Researcher: The target is the Fe2+ or Zn2+ uptake regulation protein of Mucilaginibacter sp. X5P1, possibly one domain of it: MKTFYFSPAPELPATFTGYCELHKYPLSVKKMYIVEQVLKMKATTDLDTLRNNVGQYCSGVSKSSVYQVLQWMIENGFVQKNINGHAQKVLYSPLGNRTSQ

The starting binder is an 89-residue minibinder: GLEEFIEELAEAVMERLGEPPPAIIGIIYAIARKRGASREVAKEVADIAKEILKRGIRTRRDVRRKLERNIPRMPGFRELREVLRRASQ

Predicted starting complex, target first:
């Protein structure tokens, strides 16, 4: 897949990049754009919305690529996966308050 | 020096208690790396912070006390002390 970037690669917070270095998770440029949008989530968000947000800054990033980054972030405690029971829709939210979970 | 380093770590933890533990662990690792610690020594420091969070310690006094107690006992302490001495020059 060809990816074209509309802006310089984002700088991610040391909280995240430090964790990636510690766990030897390689951060490609594509992943950095995805992670930035995931970390910027203010509220619960679905996969389509996250991919579209990434699409504002680069082209050629698939939903599959976004999903794979989300799964890693869920496994490592940066993101929470929620299911809206009424809509049967998978939603994602930042894990920003451990005491409220 | 070591006292300054411990204070920086404690402050980083206290500032981020509302964040996910991986973020706290990540910044602790990054602080040690920025001071010149090897990946292995920085991991040892991060592991101490991880244990502090796992135990539910949430006050500055207790966080600082645990860091002061455990950092000098870590396997890479001699290397850490030398790195911190160099960084303060």
């Amino acid at each position: 897949m060809k990816t074209f970037y509309f802006s310089p690669a984002p700088e991610l917070p040391a909280t995240f990049t430090g964790y990636c270095e510690l766990h030897k998770y390689p951060l490609s440029v594509k992943k950095m754009y995805i992670v930035e949008q995931v970390l910027k989530m203010k509220a619960t968000t679905d996969l389509d919305t996250l991919r579209n947000n990434v699409g504002q800054y680069c082209s050629g990033v698939s939903k599959s690529s976004v999903y794979q980054v989300l799964q890693w972030m869920i496994e490592n405690g940066f993101v929470q996966k929620n299911i809206n029971g009424h809509a049967q829709k998978v939603l994602y939210s930042p894990l920003g308050n451990r005491t409220s979970q | 020096g070591l006292e300054e380093f411990i204070e920086e770590l404690a402050e980083a933890v206290m500032e981020r208690l509302g964040e996910p533990p991986p973020a706290i662990i990540g910044i602790i690792y990054a602080i040690a790396r920025k001071r010149g610690a090897s990946r292995e020594v920085a991991k040892e420091v991060a592991d101490i912070a991880k244990e502090i969070l796992k135990r539910g310690i949430r006050t500055r006094r207790d966080v600082r006390r645990k860091l002061e107690r455990n950092i000098p006992r870590m396997p890479g302490f001699r290397e850490l002390r030398e790195v911190l001495r160099r960084a303060s020059q």

Where do they meet?

Modeller: Binder helix 2 lies against target A14, T15, G18, Y19, E21 and L22, all helical, and reaches loop residues G77 and F78. The loop before it meets target L95 and G96, while helix 3 contacts target E21 and L22. All structures and effects of changes here are inferred by computation, not measured.

Researcher: Binder A23 in helix 2 rests on target T15, and A46 in helix 3 grazes target L22. Is A23→L/A46→S likely to reinforce the interaction?

Modeller: No, it likely undermines it, and no reliable pose emerges. Leucine adds bulk and serine adds polarity, but their effects can't be separated.

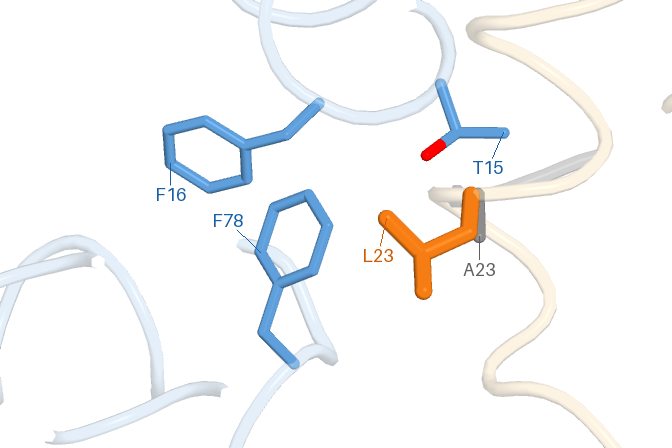
A23→L near target T15, F16 and F78, with the old side chain gray, the new one orange and target residues blue. Here and below, any dashes link polar atoms that lie close in one sampled model; a bond that most other predictions lack is treated as absent in the text.

Researcher: Binder G26 in helix 2 lightly touches target A14, T15, G18 and Y19. Should I worry about G26→A?

Modeller: Yes, binding is predicted to worsen, and the placement becomes uncertain. Alanine usually suits helices, but even a methyl group may hold these two apart.

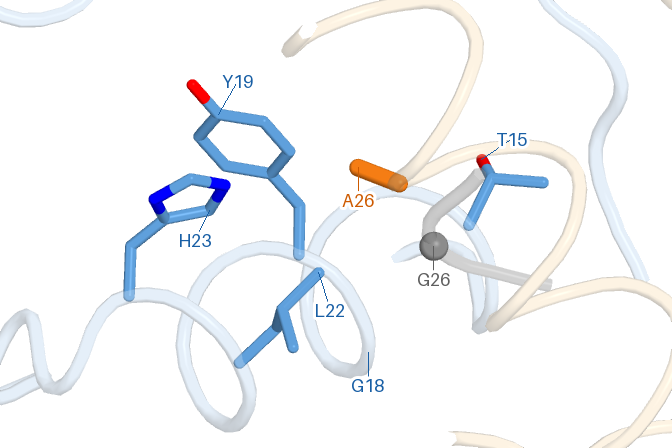
G26→A beside target T15, G18 and Y19.

Researcher: Binder Y29 in helix 2 lies against target G18, E21 and L22. Does Y29→H bind more tightly than the parent sequence?

Modeller: No, predicted binding is weaker, with no dependable pose. Histidine's smaller, more polar ring probably covers this patch less well.

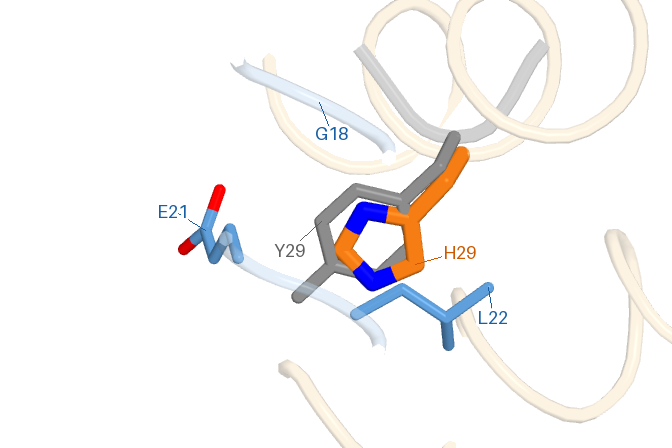
Y29→H with target G18, E21 and L22.

Researcher: Binder P22, early in helix 2, sits against target Y19, G77 and F78. Is P22→I expected to keep, gain or lose binding?

Modeller: It likely loses binding, and its position is unresolved. Branched isoleucine may fit poorly where compact proline nestles against the aromatic rings.

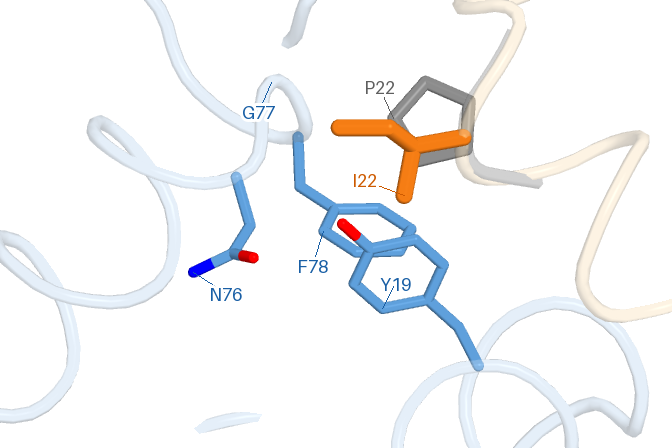
P22→I laid onto the earlier pose, near target Y19, G77 and F78.

Researcher: Binder A30 in helix 2 skims target A14 and G18, one turn along from the lightly touching binder G26. Would G26→L/A30→Y strengthen the interaction?

Modeller: No, it likely weakens it, leaving no trustworthy pose. Leucine is a suspect, since even alanine fares poorly at 26, but this pair alone can't assign blame.

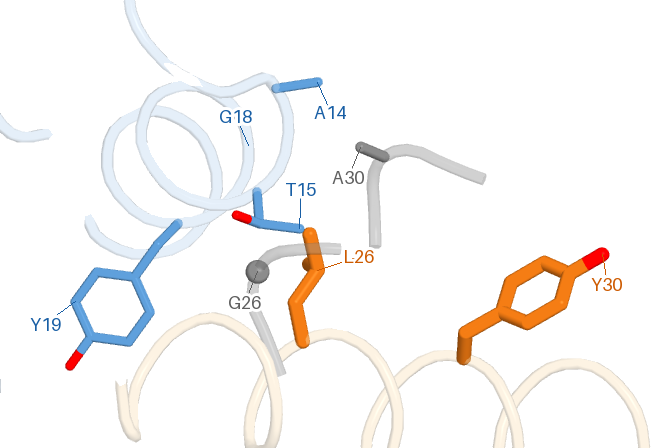
G26→L/A30→Y facing target A14, T15, G18 and Y19.

Researcher: Might A30→Y alone, at that light contact with target A14 and G18, harm binding?

Modeller: No, it should enhance it, and this becomes the parent sequence. Y30 packs against target A14, its ring probably covering surface that alanine hardly reaches. That points to leucine at 26 as the previous variant's problem.

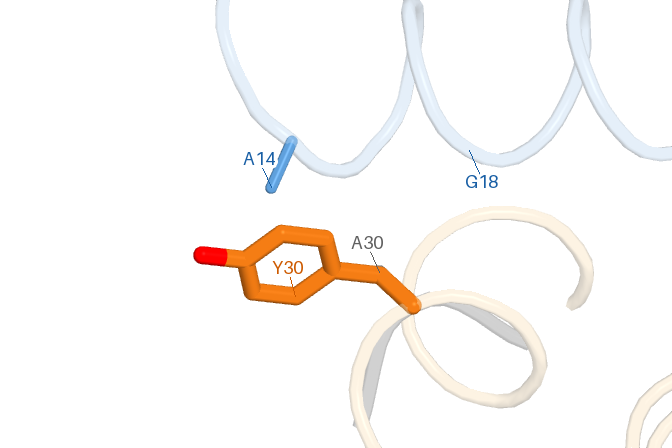
A30→Y beside target A14 and G18.

Researcher: The binder's own G18, in a loop, brushes target G96, and binder P22 meets target Y19, G77 and F78. Does G18→W/P22→F bind more tightly?

Modeller: No, predicted binding is far weaker, without a credible pose. Phenylalanine may crowd the target's rings, or losing glycine may strain the binder loop.

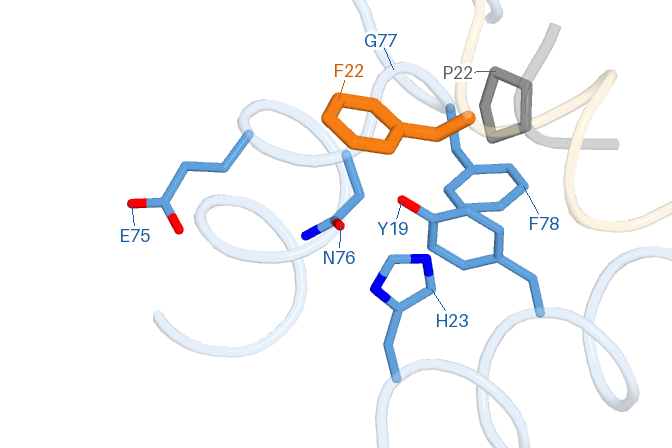
P22→F near target Y19, N76, G77 and F78.

Researcher: Binder Y29 covers target G18, E21 and L22. Binder R39 in helix 3 forms a salt bridge and a backbone hydrogen bond with target E21, near the like charge of target K24. What is expected of Y29→D/R39→K?

Modeller: A large predicted loss, with no settled pose. Aspartate removes the ring and brings negative charge near target E21, while lysine may not reproduce arginine's hydrogen bonding. Either could contribute.

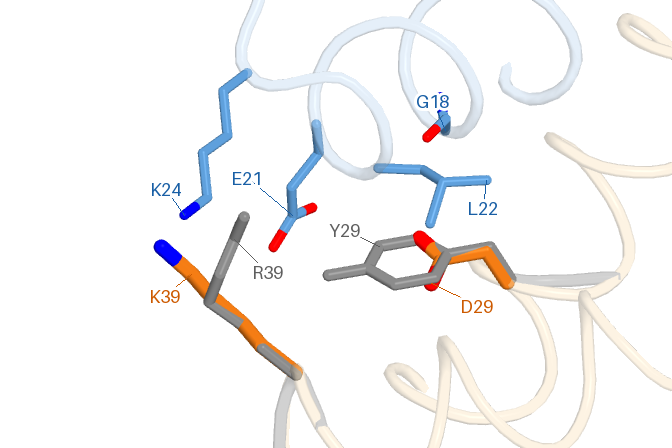
Y29→D/R39→K laid onto the earlier pose, with target G18, E21, L22 and K24.

Researcher: Binder A10 in helix 1 has no steady target contact, while Y29 has that same patch. Is A10→V/Y29→F likely to reinforce the interaction?

Modeller: Yes, likely so, and both changes enter the parent sequence. F29 keeps target G18, E21 and L22, and V10 stays off the interface. Binder R39 loses its salt bridge to target E21 and gains a hydrogen bond to the target L22 backbone. The hydroxyl at 29 looks dispensable, though valine could also help through the binder's fold.

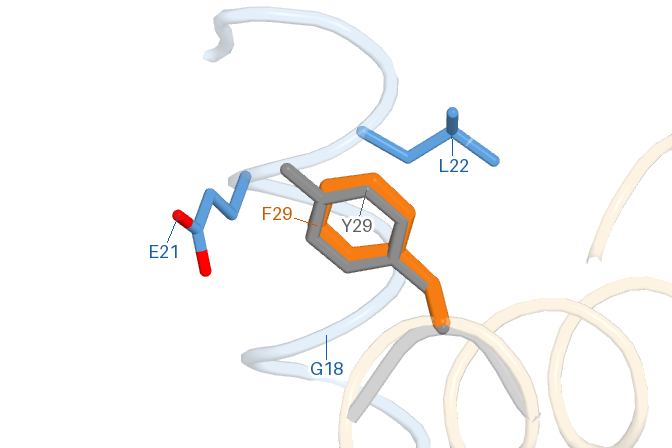
Y29→F against target G18, E21 and L22.

Researcher: Binder A23 rests on target T15. Is A23→Q a cause for concern?

Modeller: Yes, binding is predicted to worsen. Q23 keeps target T15, adds F78 and hydrogen-bonds to the L95 backbone. Meanwhile binder P20 loses target G96, and binder P22 trades target G77 for N76. The new contacts may come at the cost of the neighbours' fit.

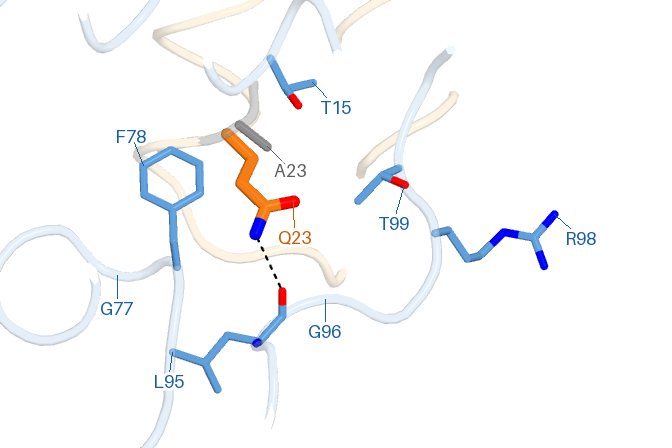
A23→Q among target T15, F78, L95 and G96.

Researcher: With binder A23 on target T15 and binder F29 on target G18, E21 and L22, does A23→E/F29→I bind more tightly than the parent sequence?

Modeller: No, modelled binding is much weaker, and the pose is uncertain. Glutamate could be costly to bury, and isoleucine lacks the ring's flat face.

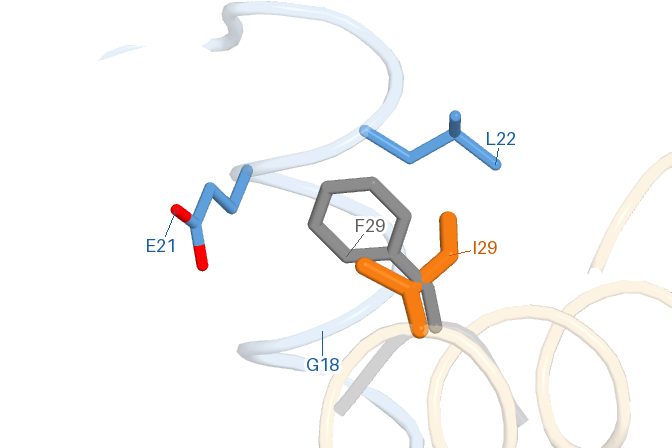
F29→I laid onto the earlier pose, beside target G18, E21 and L22.

Researcher: Binder P20, in the loop, lies on target L95 and G96, and binder P22 on target Y19, G77 and F78. Should P20→Y/P22→I keep, gain or lose binding?

Modeller: It likely loses a great deal, with no reliable placement. Isoleucine at 22 is already unfavourable alone, and replacing both prolines may loosen the approach to helix 2.

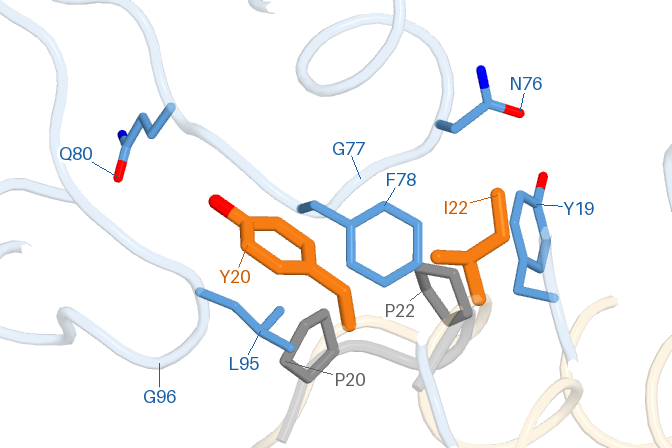
P20→Y/P22→I near target Y19, F78, L95 and G96.

Researcher: Binder P22 has those same contacts. Binder R39 hydrogen-bonds to the backbone of target E21 and L22 and leans on positively charged target K24. Would P22→A/R39→H reinforce the interaction?

Modeller: Yes, it likely does, and both join the parent sequence. A22 keeps target Y19 and F78 but gives up G77. H39 retains both backbone bonds and packs against target L22 and K24. Mostly neutral histidine may ease the repulsion from that lysine, although neither change is isolated.

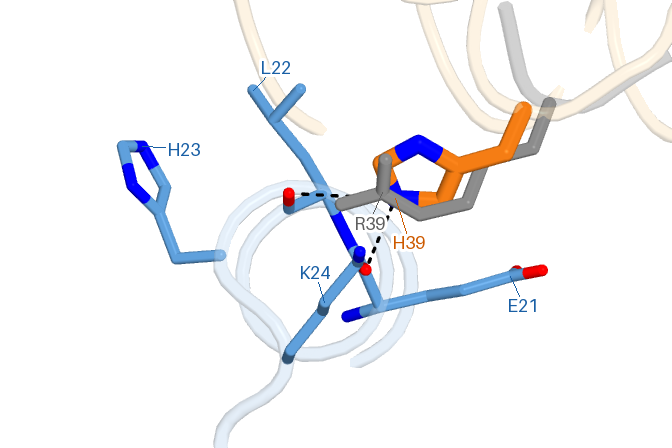
R39→H with target E21, L22 and K24.

Researcher: Binder G26 just touches target A14, T15, G18 and Y19, and binder R33 in helix 2 forms a salt bridge with target E21. Should I worry about G26→H/R33→Y?

Modeller: Yes, binding is predicted to worsen sharply, and no convincing pose remains. Histidine probably crowds the target helix, and tyrosine cannot form the salt bridge.

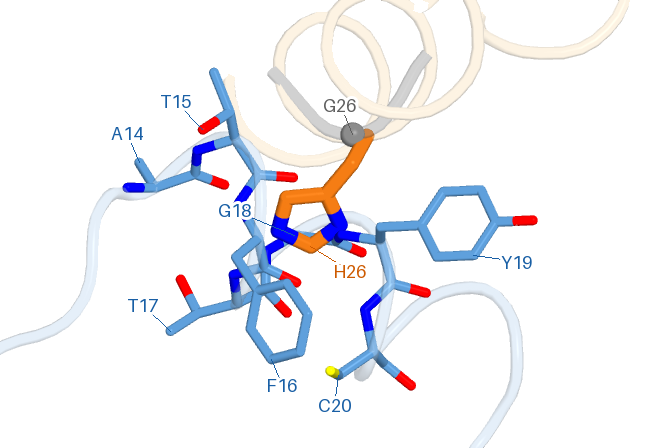
G26→H laid onto the earlier pose, against target A14, T15, G18 and Y19.

Researcher: Does A23→Y, at the binder's contact with target T15, bind more tightly?

Modeller: No, predicted binding is essentially unchanged, so the parent sequence keeps alanine. Y23 touches target T15 and F78, and binder R16 now reaches target T15 too. A large residue can apparently fit here, but the contacts don't explain why nothing is gained.

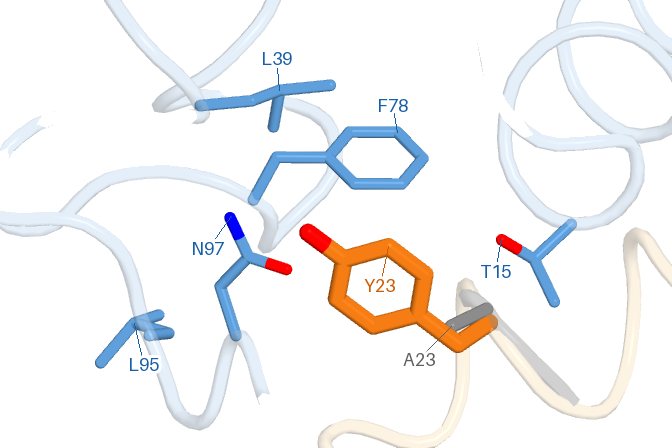
A23→Y near target T15, F78 and L95.

Researcher: Binder A22 sits on target Y19 and F78, and binder G26 skims the target helix from A14 to Y19. What is expected of A22→S/G26→L?

Modeller: It likely loses binding heavily, with no dependable pose. Leucine at 26 again suggests crowding, and serine's hydroxyl may suit the aromatic contact poorly.

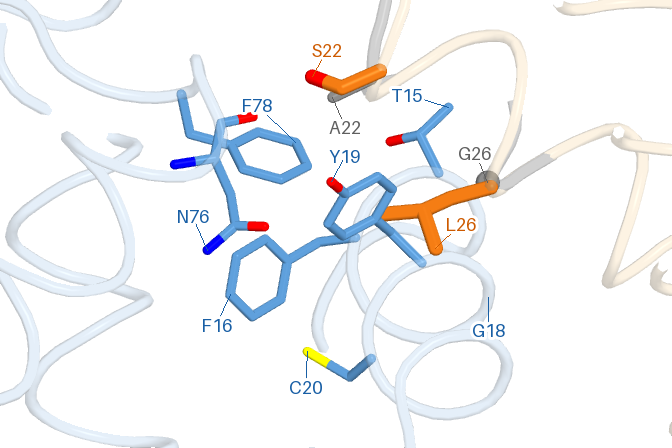
A22→S/G26→L laid onto the earlier pose, near target T15, G18, Y19 and F78.

Researcher: Binder A22 contacts target Y19 and F78, and binder R33 pairs with target E21. Is A22→I/R33→I likely to reinforce the interaction?

Modeller: No, it likely undermines it severely, leaving the placement unresolved. The variant combines branched bulk at 22 with loss of the charge pair, so the cost of replacing R33 alone is unknown.

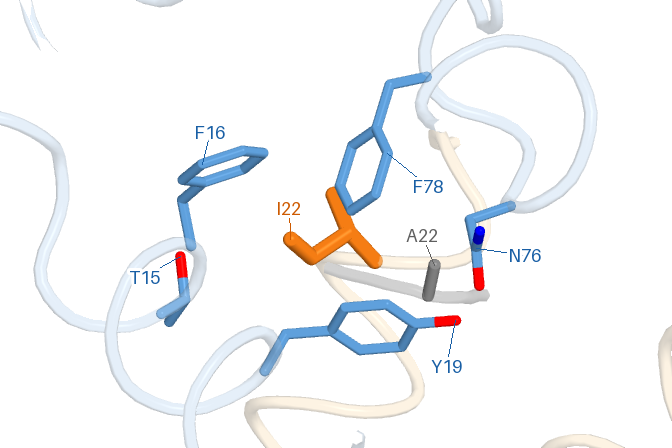
A22→I beside target Y19, N76 and F78.

Researcher: Which design comes out best?

Modeller: The one carrying A10→V/P22→A/Y29→F/A30→Y/R39→H, which has a confidently modelled interface and is predicted to bind far better than the start: GLEEFIEELVEAVMERLGEPPAAIIGIIFYIARKRGASHEVAKEVADIAKEILKRGIRTRRDVRRKLERNIPRMPGFRELREVLRRASQ

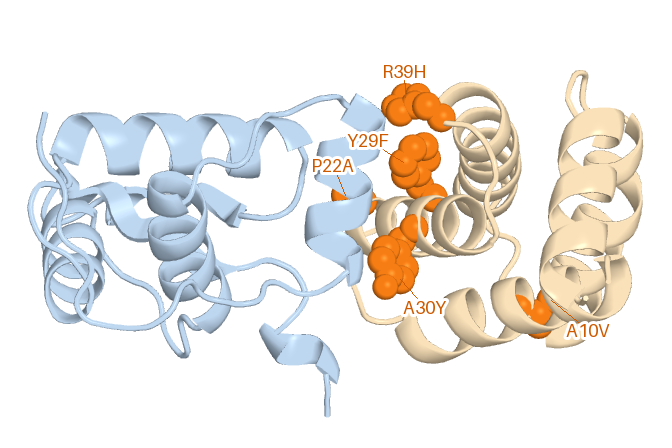
The final complex, with the target pale blue, the binder pale orange and the side chains that differ from the start as orange spheres.

Researcher: What does this target want from a binder?

Modeller: The predictions favor a closely fitted helix 2, with glycine at binder 26 and a compact residue, alanine or proline, at 22 against target Y19 and F78. They favor aromatic rings further along: phenylalanine at 29 on target E21 and L22, and tyrosine at 30 on target A14. Alanine suffices at 23, where tyrosine is tolerated.

Around that core, the best design keeps binder P20 on target L95 and G96, I27 on target A14 and T15, K43 on target L22, and R33 paired with target E21. Histidine at 39 bonds to the target backbone without setting a full positive charge beside target K24. The support for these is less direct, since none is changed alone.

The predictions argue against a side chain at 26, bulk at 22, glutamine at 23, and smaller or nonaromatic residues at 29. Extra contacts alone do not ensure better predicted binding.